# An antibody Fv against a putative pterin-4-alpha-carbinolamine dehydratase

The antibody covers a patch of strands and a connecting loop on this putative pterin-4-alpha-carbinolamine dehydratase from Actinomycetes. The strands mix charged side chains with threonines, a valine and a histidine, while the loop presents a tryptophan and an arginine. All structures and binding effects here are predicted by computation, not measured in a laboratory.

Target sequence: MAESRTPLDDGTIQTRLDELPDWHGDRSGITRVVELPSFPEAIAVVDAVAQVAEEMDHHPDIDIRWRTLTFHNVTYTENAVTALDLELARRIDDVVARHSG

Starting antibody: VH: DVQLQESGPSLVKPSQTLSLTCSVTGDSVTRDIWSWIRKFPGNRLEYMGFVGDDDYTEYNPSLKSRISITRDTSKNQYYLDLNSVTTEDTATYYCANDQDGYWGQGTLVTVSA VL: DIVLTQSPATLSVTPGNSVSLSCRASQSVRHYLHWYQQKSHESPRLLIKYTYLRVSGIPSRFSGSGSGTDFTLSINSVETEDFGMYFCQQSDLAPFTFGGGTKLEIK

This is the structural model for those sequences.
């Protein structure tokens, strides 16, 4: 089944975030901050997340400050968090886990 | 383990230059951001500035005409020079690595005639 | 310069109770807001960086929340070693600035 692009309500989002403890936010967007051991490792994570985003045709905002990454997920066409944003968050968590050891 | 240690004079006369050294062990000053922060009497903290990659510096505008932060990668040290000090520069001076939150023990510098 | 206003200036609490410390920025600092603890005769100790990220070795009773201009440090079940000064600091826009601090003391 294709992921829905329908805006989720705050109650649904908070329930889903209980399963994504490193992600924070509400209907306006969800955010994870992660720090990698080095700048090259941070860039490797960005590259891996880029592959995920292209596969999903759904992309996060990425902020890189030295070896600290910020991922921000929202569906801009809906100006709201959707199921795609939550699935992207899950996929980003998998990438981070592989690079955190 | 990363350790930072400030060294320099504890007493400086007005109009002189305050020069401090931060010695770093357990990490290299060639990467990340290395900063100077001071704490005035009364618990007010002021971020003075930093040095980072390729000797890029950023200084608090209130100090920009008087401050210089430099590093010596061969000694794994970085430095604070604060020109033309007044009694208002009396503070505890800390060196710090912002990314990991490591601070030195701090050194009290008193500016008085 | 971005002004960070911390409240209350002093917070008295009985060990075992929970508290929240406030930091308000004069303009948005997005998520670039950090929390430090400083006990008497010690250097500041970084607790939380980037609003949410607890530094390694910091007990889980410390947590951060907020965004934009309003930020909170929460301490669940305060312990006797938690008393001291707490500062927020922003790194979104130079010059980076600190708040005036909140003193956490035993009631």
């Amino acid at each position: 089944m294709a992921e829905s692009r329908t805006p989720l309500d705050d109650g649904t989002i908070q329930t889903r975030l209980d399963e994504l403890p490193d992600w924070h936010g509400d209907r306006s967007g969800i955010t994870r901050v992660v720090e990698l051991p080095s700048f090259p490792e941070a860039i490797a994570v960005v590259d891996a997340v880029a592959q995920v985003a292209e596969e999903m045709d759904h992309h996060p905002d990425i902020d890189i400050r030295w070896r600290t990454l910020t991922f921000h997920n929202v569906t801009y066409t809906e100006n709201a968090v959707t199921a795609l944003d939550l699935e992207l968050a899950r996929r980003i968590d998998d990438v981070v886990a592989r690079h955190s050891g | 383990d990363v350790q930072l240690q400030e060294s320099g004079p504890s007493l400086v006369k007005p109009s002189q230059t305050l020069s401090l050294t931060c010695s770093v062990t357990g990490d290299s000053v060639t990467r990340d951001i290395w900063s100077w922060i001071r704490k005035f009497p009364g618990n007010r903290l002021e971020y003075m500035g930093f040095v980072g990659d390729d000797d890029y510096t950023e200084y608090n505008p209130s100090l920009k005409s008087r401050i210089s932060i430099t590093r010596d990668t061969s000694k794994n040290q970085y430095y604070l020079d604060l020109n033309s000090v007044t009694t208002e520069d009396t503070a505890t001076y800390y060196c710090a690595n912002d990314q990991d939150g490591y601070w030195g023990q701090g050194t009290l510098v008193t500016v008085s005639a | 310069d971005i002004v960070l206003t911390q409240s209350p200036a002093t917070l008295s609490v009985t060990p075992g109770n929970s508290v929240s410390l406030s930091c308000r920025a004069s303009q948005s600092v997005r998520h670039y807001l950090h929390w430090y603890q400083q006990k008497s005769h010690e250097s500041p100790r970084l607790l939380i960086k980037y609003t949410y990220l607890r530094v390694s070795g910091i007990p889980s009773r410390f947590s951060g929340s907020g965004s934009g201009t309003d930020f909170t440090l929460s301490i669940n079940s305060v312990e006797t070693e938690d008393f001291g000064m707490y500062f927020c600091q922003q790194s979104d826009l130079a010059p980076f600035t600190f708040g005036g601090g909140t003193k956490l003391e035993i009631k």

Numbering is sequential along each chain. Initially, the heavy chain lies mainly against the target's loop residues Trp66 and Arg67, while the light chain covers the strands from target His24 across to Asp63 and Arg65. Each mutant is compared with the parent sequence, the best design up to that point.

## Light-chain tryptophan in place of Tyr52 and histidine in place of Ala94

The modelled interaction gets stronger, and both changes enter the parent sequence. In CDR-L2, tyrosine rests only on target His24, whereas the larger tryptophan also reaches Thr31 and Val33. Position 94 makes no lasting contact either way, so the wider coverage is the likelier cause.

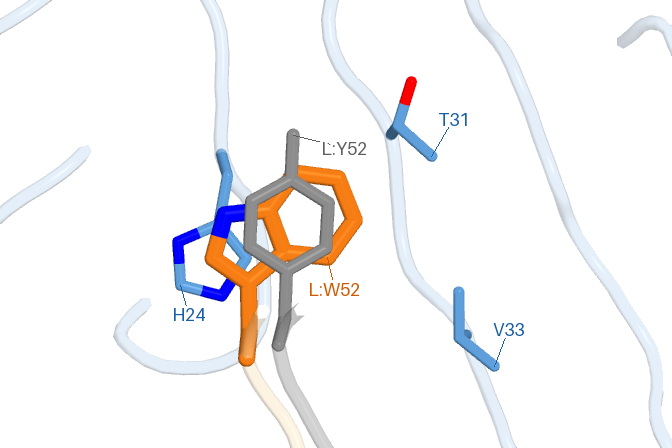
Light-chain tryptophan in place of Tyr52 near target His24, Thr31 and Val33, with the old side chain gray, the new one orange and target residues blue. Each close-up shows one of several predicted models, with close polar atoms joined by dashes; the description keeps to bonds found in a majority of the models.

## Heavy-chain glycine in place of Asp100, light-chain histidine in place of Tyr32

This mutant is a poorer predicted binder. Glycine removes CDR-H3's salt bridge to target Arg67. In CDR-L1, histidine only grazes target Asp63 and Arg65, both of which tyrosine hydrogen-bonds. Either loss could be responsible.

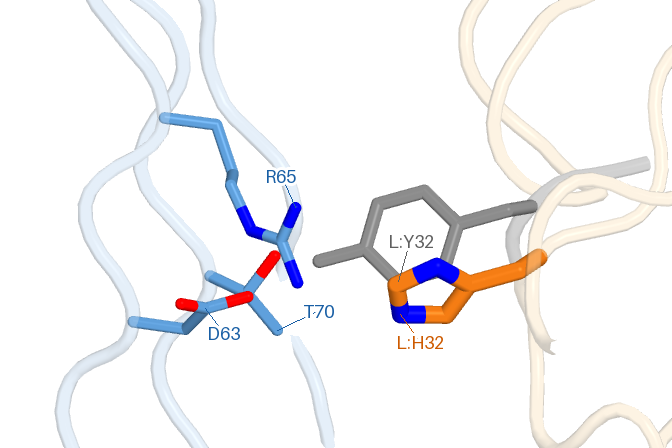
Light-chain histidine in place of Tyr32, with target Asp63, Arg65 and Thr70.

## Heavy-chain glutamate in place of Gln99, light-chain aspartate in place of Tyr32

Predicted affinity falls. Glutamine hydrogen-bonds to target Glu35 and Thr68; glutamate loses those bonds and brings a negative charge near Glu35. Light-chain Asp32 gains a salt bridge to target Arg65, apparently too little to offset that repulsion and the missing ring.

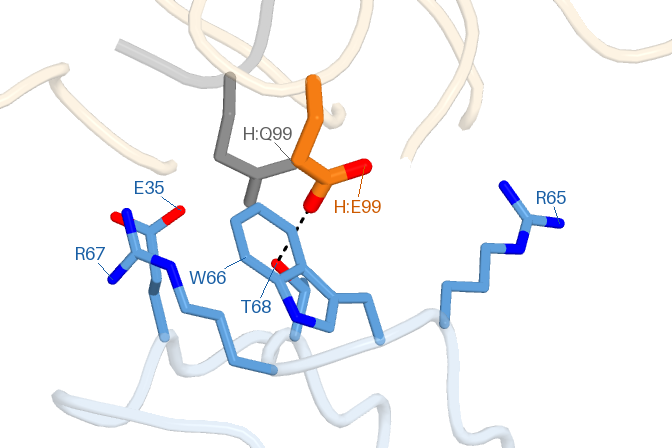
Heavy-chain glutamate in place of Gln99, with target Glu35, Arg65, Trp66, Arg67 and Thr68.

## Light-chain tryptophan in place of His31 and tyrosine in place of Trp52

The pair comes out behind in the prediction. Trp31 keeps histidine's hydrogen bond to target Thr70 but trades Val33 for Asp63, while Tyr52 again reaches only target His24. Reduced coverage of hydrophobic Val33 is a plausible cost.

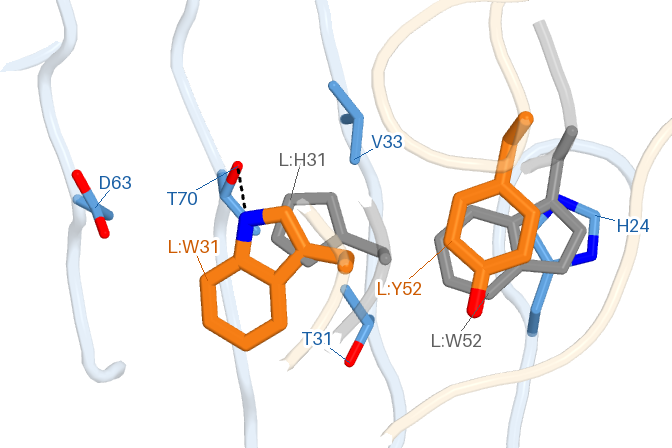
Light-chain tryptophan in place of His31 and tyrosine in place of Trp52, with target His24, Thr31, Val33, Asp63 and Thr70.

## Heavy-chain methionine in place of Ile33, light-chain tryptophan in place of Tyr32

This mutant is expected to be a stronger binder and becomes the parent sequence. Trp32 gives up tyrosine's hydrogen bonds but lies against both target Arg65 and Thr68, suggesting that a broad ring matters more here than a hydroxyl. Light-chain Tyr50 also gains a hydrogen bond to target Glu35. Heavy-chain position 33 has no stable contact in either model.

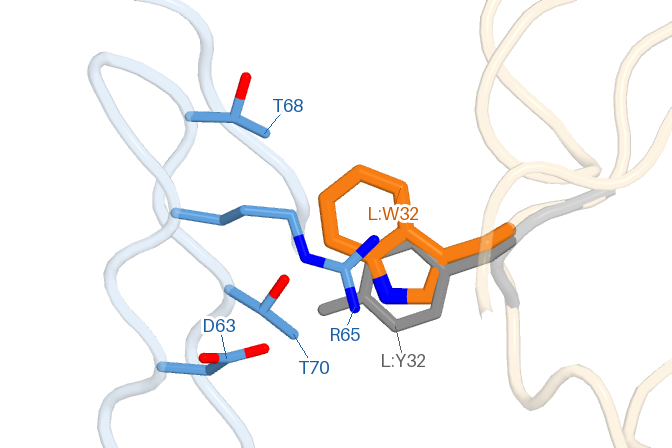
Light-chain tryptophan in place of Tyr32, with target Asp63, Arg65, Thr68 and Thr70.

## Heavy-chain asparagine in place of Asp32 and glutamate in place of Asp53, light-chain isoleucine in place of Arg30

Predicted affinity rises, and all three changes carry forward. In CDR-H1, Asn32 exchanges a salt bridge to target Arg67 for a hydrogen bond and rests against Trp66, which Glu53 only brushes. Ile30 loses a salt bridge to target Asp63 but removes a positive charge beside Arg65. That relief may help, though no change is isolated.

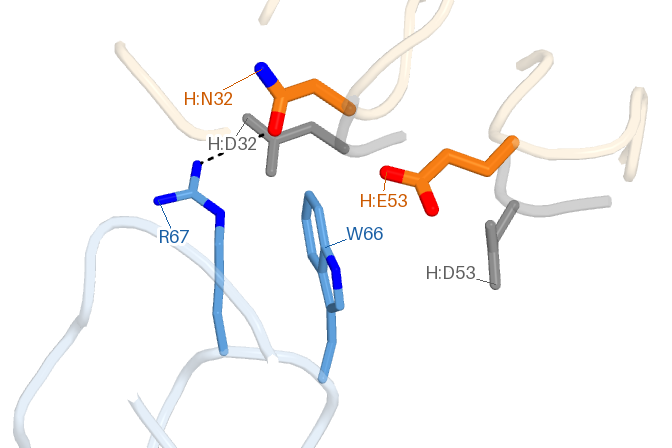
Heavy-chain asparagine in place of Asp32 and glutamate in place of Asp53, with target Trp66 and Arg67.

## Heavy-chain aspartate in place of Asn32 and glycine in place of Asp54, light-chain leucine in place of His31

The modelled interaction gets much weaker. Asp32 restores the salt bridge to target Arg67, and position 54 stays off the interface. The clearest loss is light-chain His31, which sits on target Val33 and hydrogen-bonds to Thr70. Leucine cannot make that bond and scarcely meets the surface.

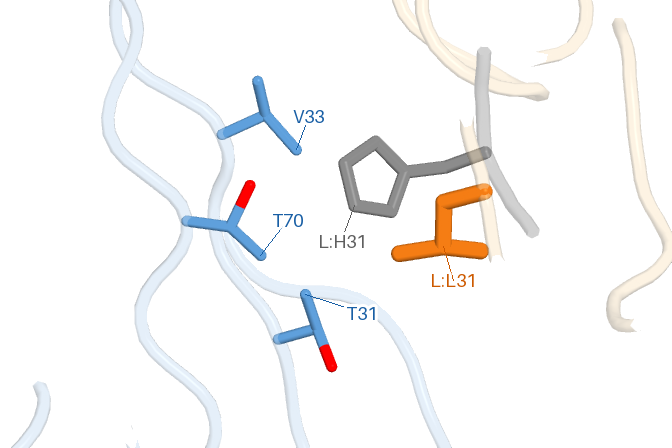
Light-chain leucine in place of His31, with target Thr31, Val33 and Thr70.

## Light-chain leucine in place of His31 and tyrosine in place of Trp32

This combination is a poorer predicted binder. Leucine reaches target Val33 here but leaves Thr70. Tyr32 supplies its own hydrogen bond to Thr70, perhaps softening the loss, yet lacks tryptophan's contact with target Thr68.

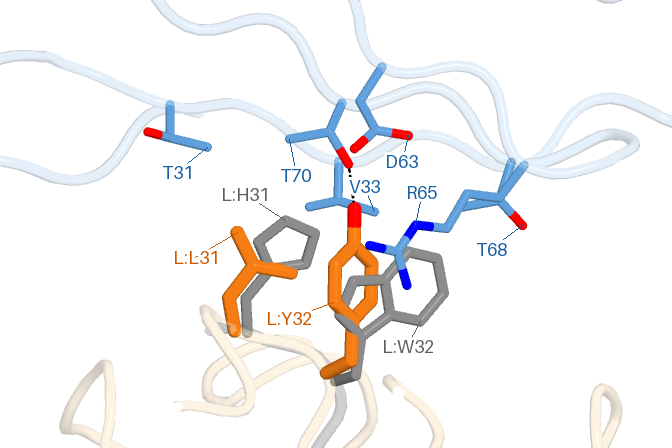
Light-chain leucine in place of His31 and tyrosine in place of Trp32, with target Thr31, Val33, Asp63, Arg65, Thr68 and Thr70.

## Heavy-chain glutamine in place of Asp100, light-chain phenylalanine in place of Trp32

Predicted affinity falls sharply. Neutral glutamine cannot keep the salt bridge to target Arg67, and phenylalanine covers Arg65 without reaching Thr68. Asp100 may therefore be worth keeping despite the like charge of target Glu35 nearby, although the smaller ring could also explain the drop.

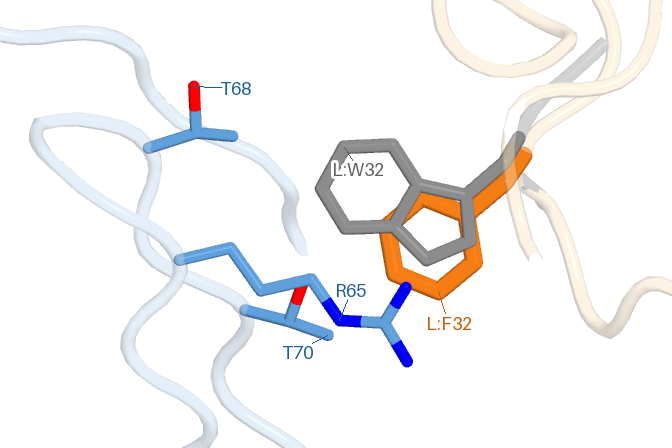
Light-chain phenylalanine in place of Trp32, with target Arg65, Thr68 and Thr70.

## Heavy-chain tryptophan in place of Met33, light-chain tryptophan in place of Ile30 and asparagine in place of Tyr50

The mutant is expected to be a weaker binder. Neither new tryptophan settles on the target, whereas Met33 now touches target Trp66 in the parent sequence. Tyr50 spans target Val33, Glu35 and Thr68, hydrogen-bonding to the latter two; the shorter asparagine retains only Val33.

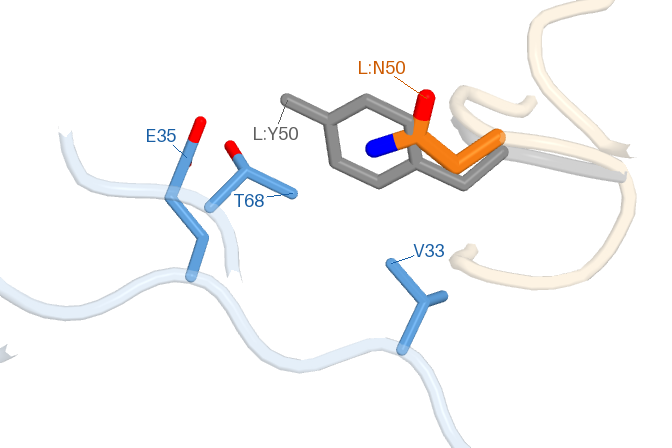
Light-chain asparagine in place of Tyr50, with target Val33, Glu35 and Thr68.

## Light-chain tyrosine in place of His31 and arginine in place of Lys49

This mutant comes out far behind in the prediction. In the parent sequence, His31 bonds to target Thr70 and framework Lys49 forms a salt bridge with Glu35. The mutant cannot be placed reliably on the target, so contacts do not explain the result.

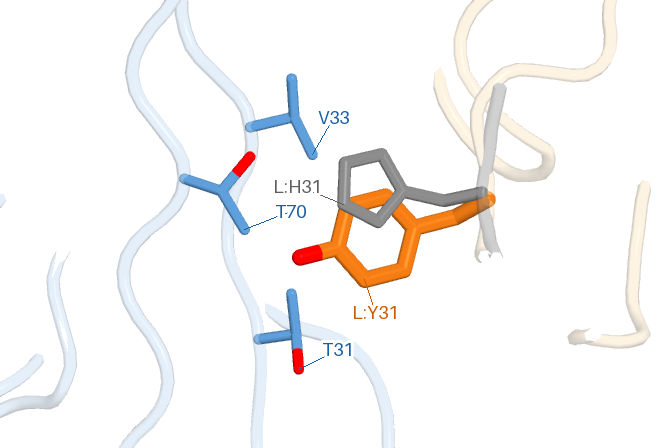
Light-chain tyrosine in place of His31, with target Thr31, Val33 and Thr70.

## Heavy-chain glycine in place of Gln99, light-chain histidine in place of Trp32 and glutamate in place of Asp92

The result is a much poorer predicted binder. Glycine abandons target Glu35 and Trp66, and histidine hardly reaches Arg65. In CDR-L3, glutamate loses aspartate's salt bridge to Arg65 despite having the same charge, suggesting that length matters. Light-chain His31 also loses its bond to target Thr70.

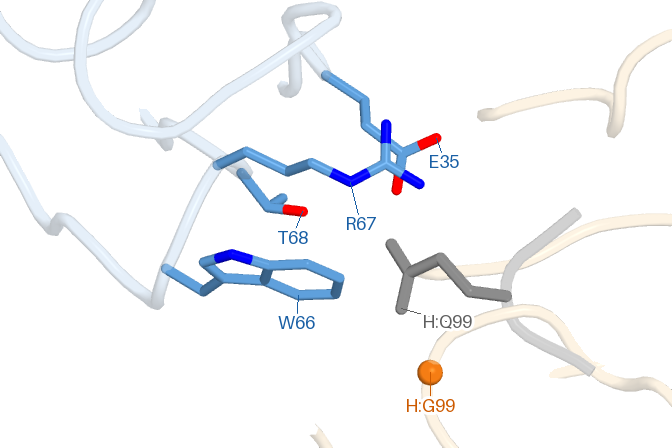
Heavy-chain glycine in place of Gln99, with target Glu35, Trp66, Arg67 and Thr68.

## Heavy-chain tyrosine in place of Asn32, light-chain phenylalanine in place of Tyr50 and tyrosine in place of Asp92

The modelled interaction weakens. Phe50 covers the same surface but has no hydroxyl for target Glu35 and Thr68. Heavy-chain Tyr32 loses the hydrogen bond to target Arg67, and Tyr92 replaces the Arg65 salt bridge with a backbone hydrogen bond. Rings alone seem unable to replace these polar contacts.

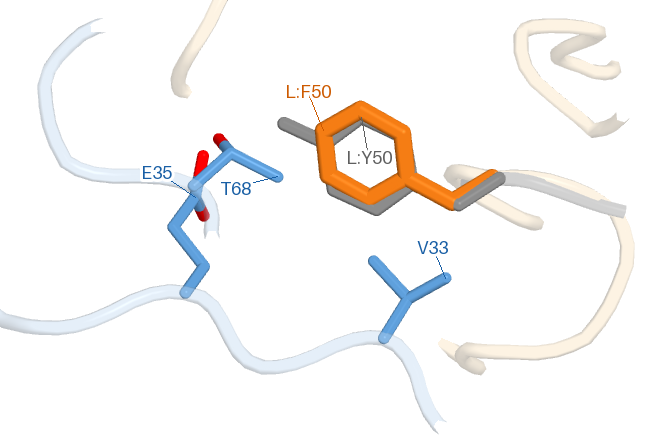
Light-chain phenylalanine in place of Tyr50, with target Val33, Glu35 and Thr68.

## Heavy-chain methionine in place of Gly52, glycine in place of Asp55 and aspartate in place of Gly101

These changes come out ahead in the prediction and join the parent sequence. In CDR-H2, methionine lays a flexible nonpolar side chain against target Trp66, where glycine makes no steady contact. Neighboring Glu53 now also presses against Trp66 and hydrogen-bonds to it. Positions 55 and 101 stay clear of the target, though they could act through loop shape.

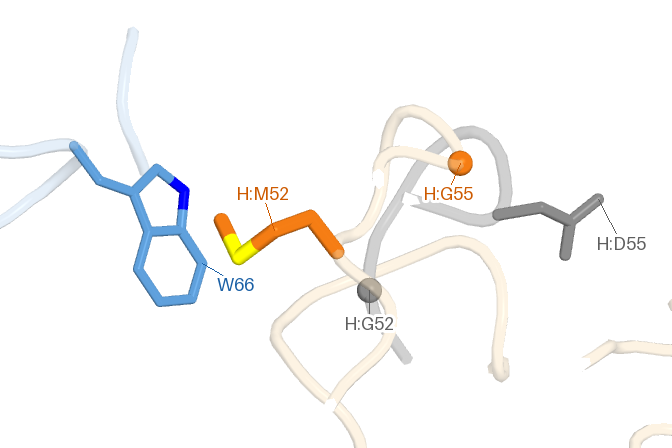
Heavy-chain methionine in place of Gly52 and glycine in place of Asp55, with target Trp66.

## Light-chain tyrosine in place of Trp32, glycine in place of Lys49 and threonine in place of Asp92

Predicted affinity falls steeply. Glycine removes the salt bridge to target Glu35, threonine loses the one to Arg65, and tyrosine no longer covers Thr68. The losses probably compound, and the parent sequence stands.

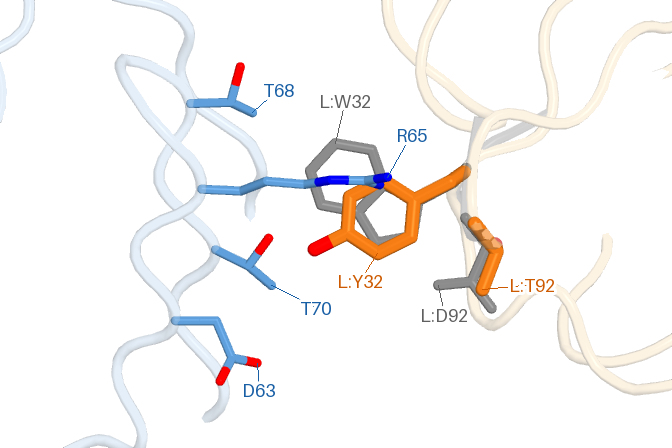
Light-chain tyrosine in place of Trp32 and threonine in place of Asp92, with target Asp63, Arg65, Thr68 and Thr70.

## The resulting design and what the target wants

The best design is the mutant that introduces heavy-chain Met52, Gly55 and Asp101. It also inherits heavy-chain Asn32, Met33 and Glu53 and light-chain Ile30, Trp32, Trp52 and His94. It is a far better predicted binder than the starting antibody, with a confidently modelled interface.

Final sequence: VH: DVQLQESGPSLVKPSQTLSLTCSVTGDSVTRNMWSWIRKFPGNRLEYMGFVMEDGYTEYNPSLKSRISITRDTSKNQYYLDLNSVTTEDTATYYCANDQDDYWGQGTLVTVSA VL: DIVLTQSPATLSVTPGNSVSLSCRASQSVIHWLHWYQQKSHESPRLLIKYTWLRVSGIPSRFSGSGSGTDFTLSINSVETEDFGMYFCQQSDLHPFTFGGGTKLEIK

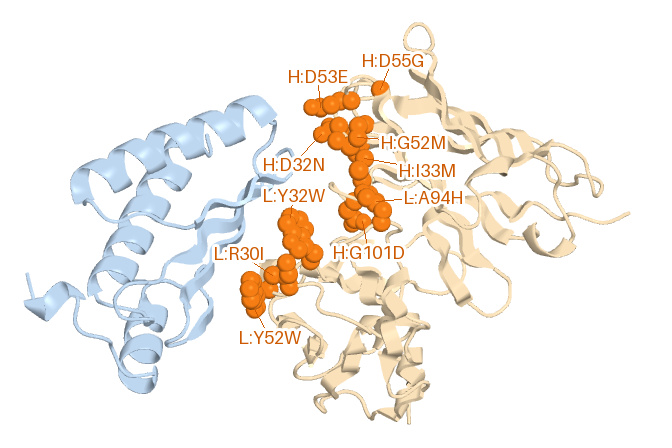
The whole final complex, with the target pale blue, the antibody pale orange and side chains that differ from the start as orange spheres.

Because every mutant combines changes, individual preferences remain inferences. On the strands, the predictions favor broad light-chain rings: Trp32 over target Arg65 and Thr68, and Trp52 over target His24 and Thr31. Beside target Val33, they favor rings that also hydrogen-bond, with light-chain His31 bonding to target Thr70 and light-chain Tyr50 to target Glu35 and Thr68.

They also favor opposite charges at the salt bridges: light-chain Lys49 for target Glu35, light-chain Asp92 for target Arg65, and heavy-chain Asp100 for target Arg67. Around target Trp66, they favor packing from heavy-chain Met33 and Met52, alongside the hydrogen-bonding Asn32 and Glu53.

The predictions argue against smaller side chains at light-chain position 32, replacing light-chain His31, stripping the hydroxyl from light-chain Tyr50, breaking those salt bridges, or adding negative charge beside target Glu35.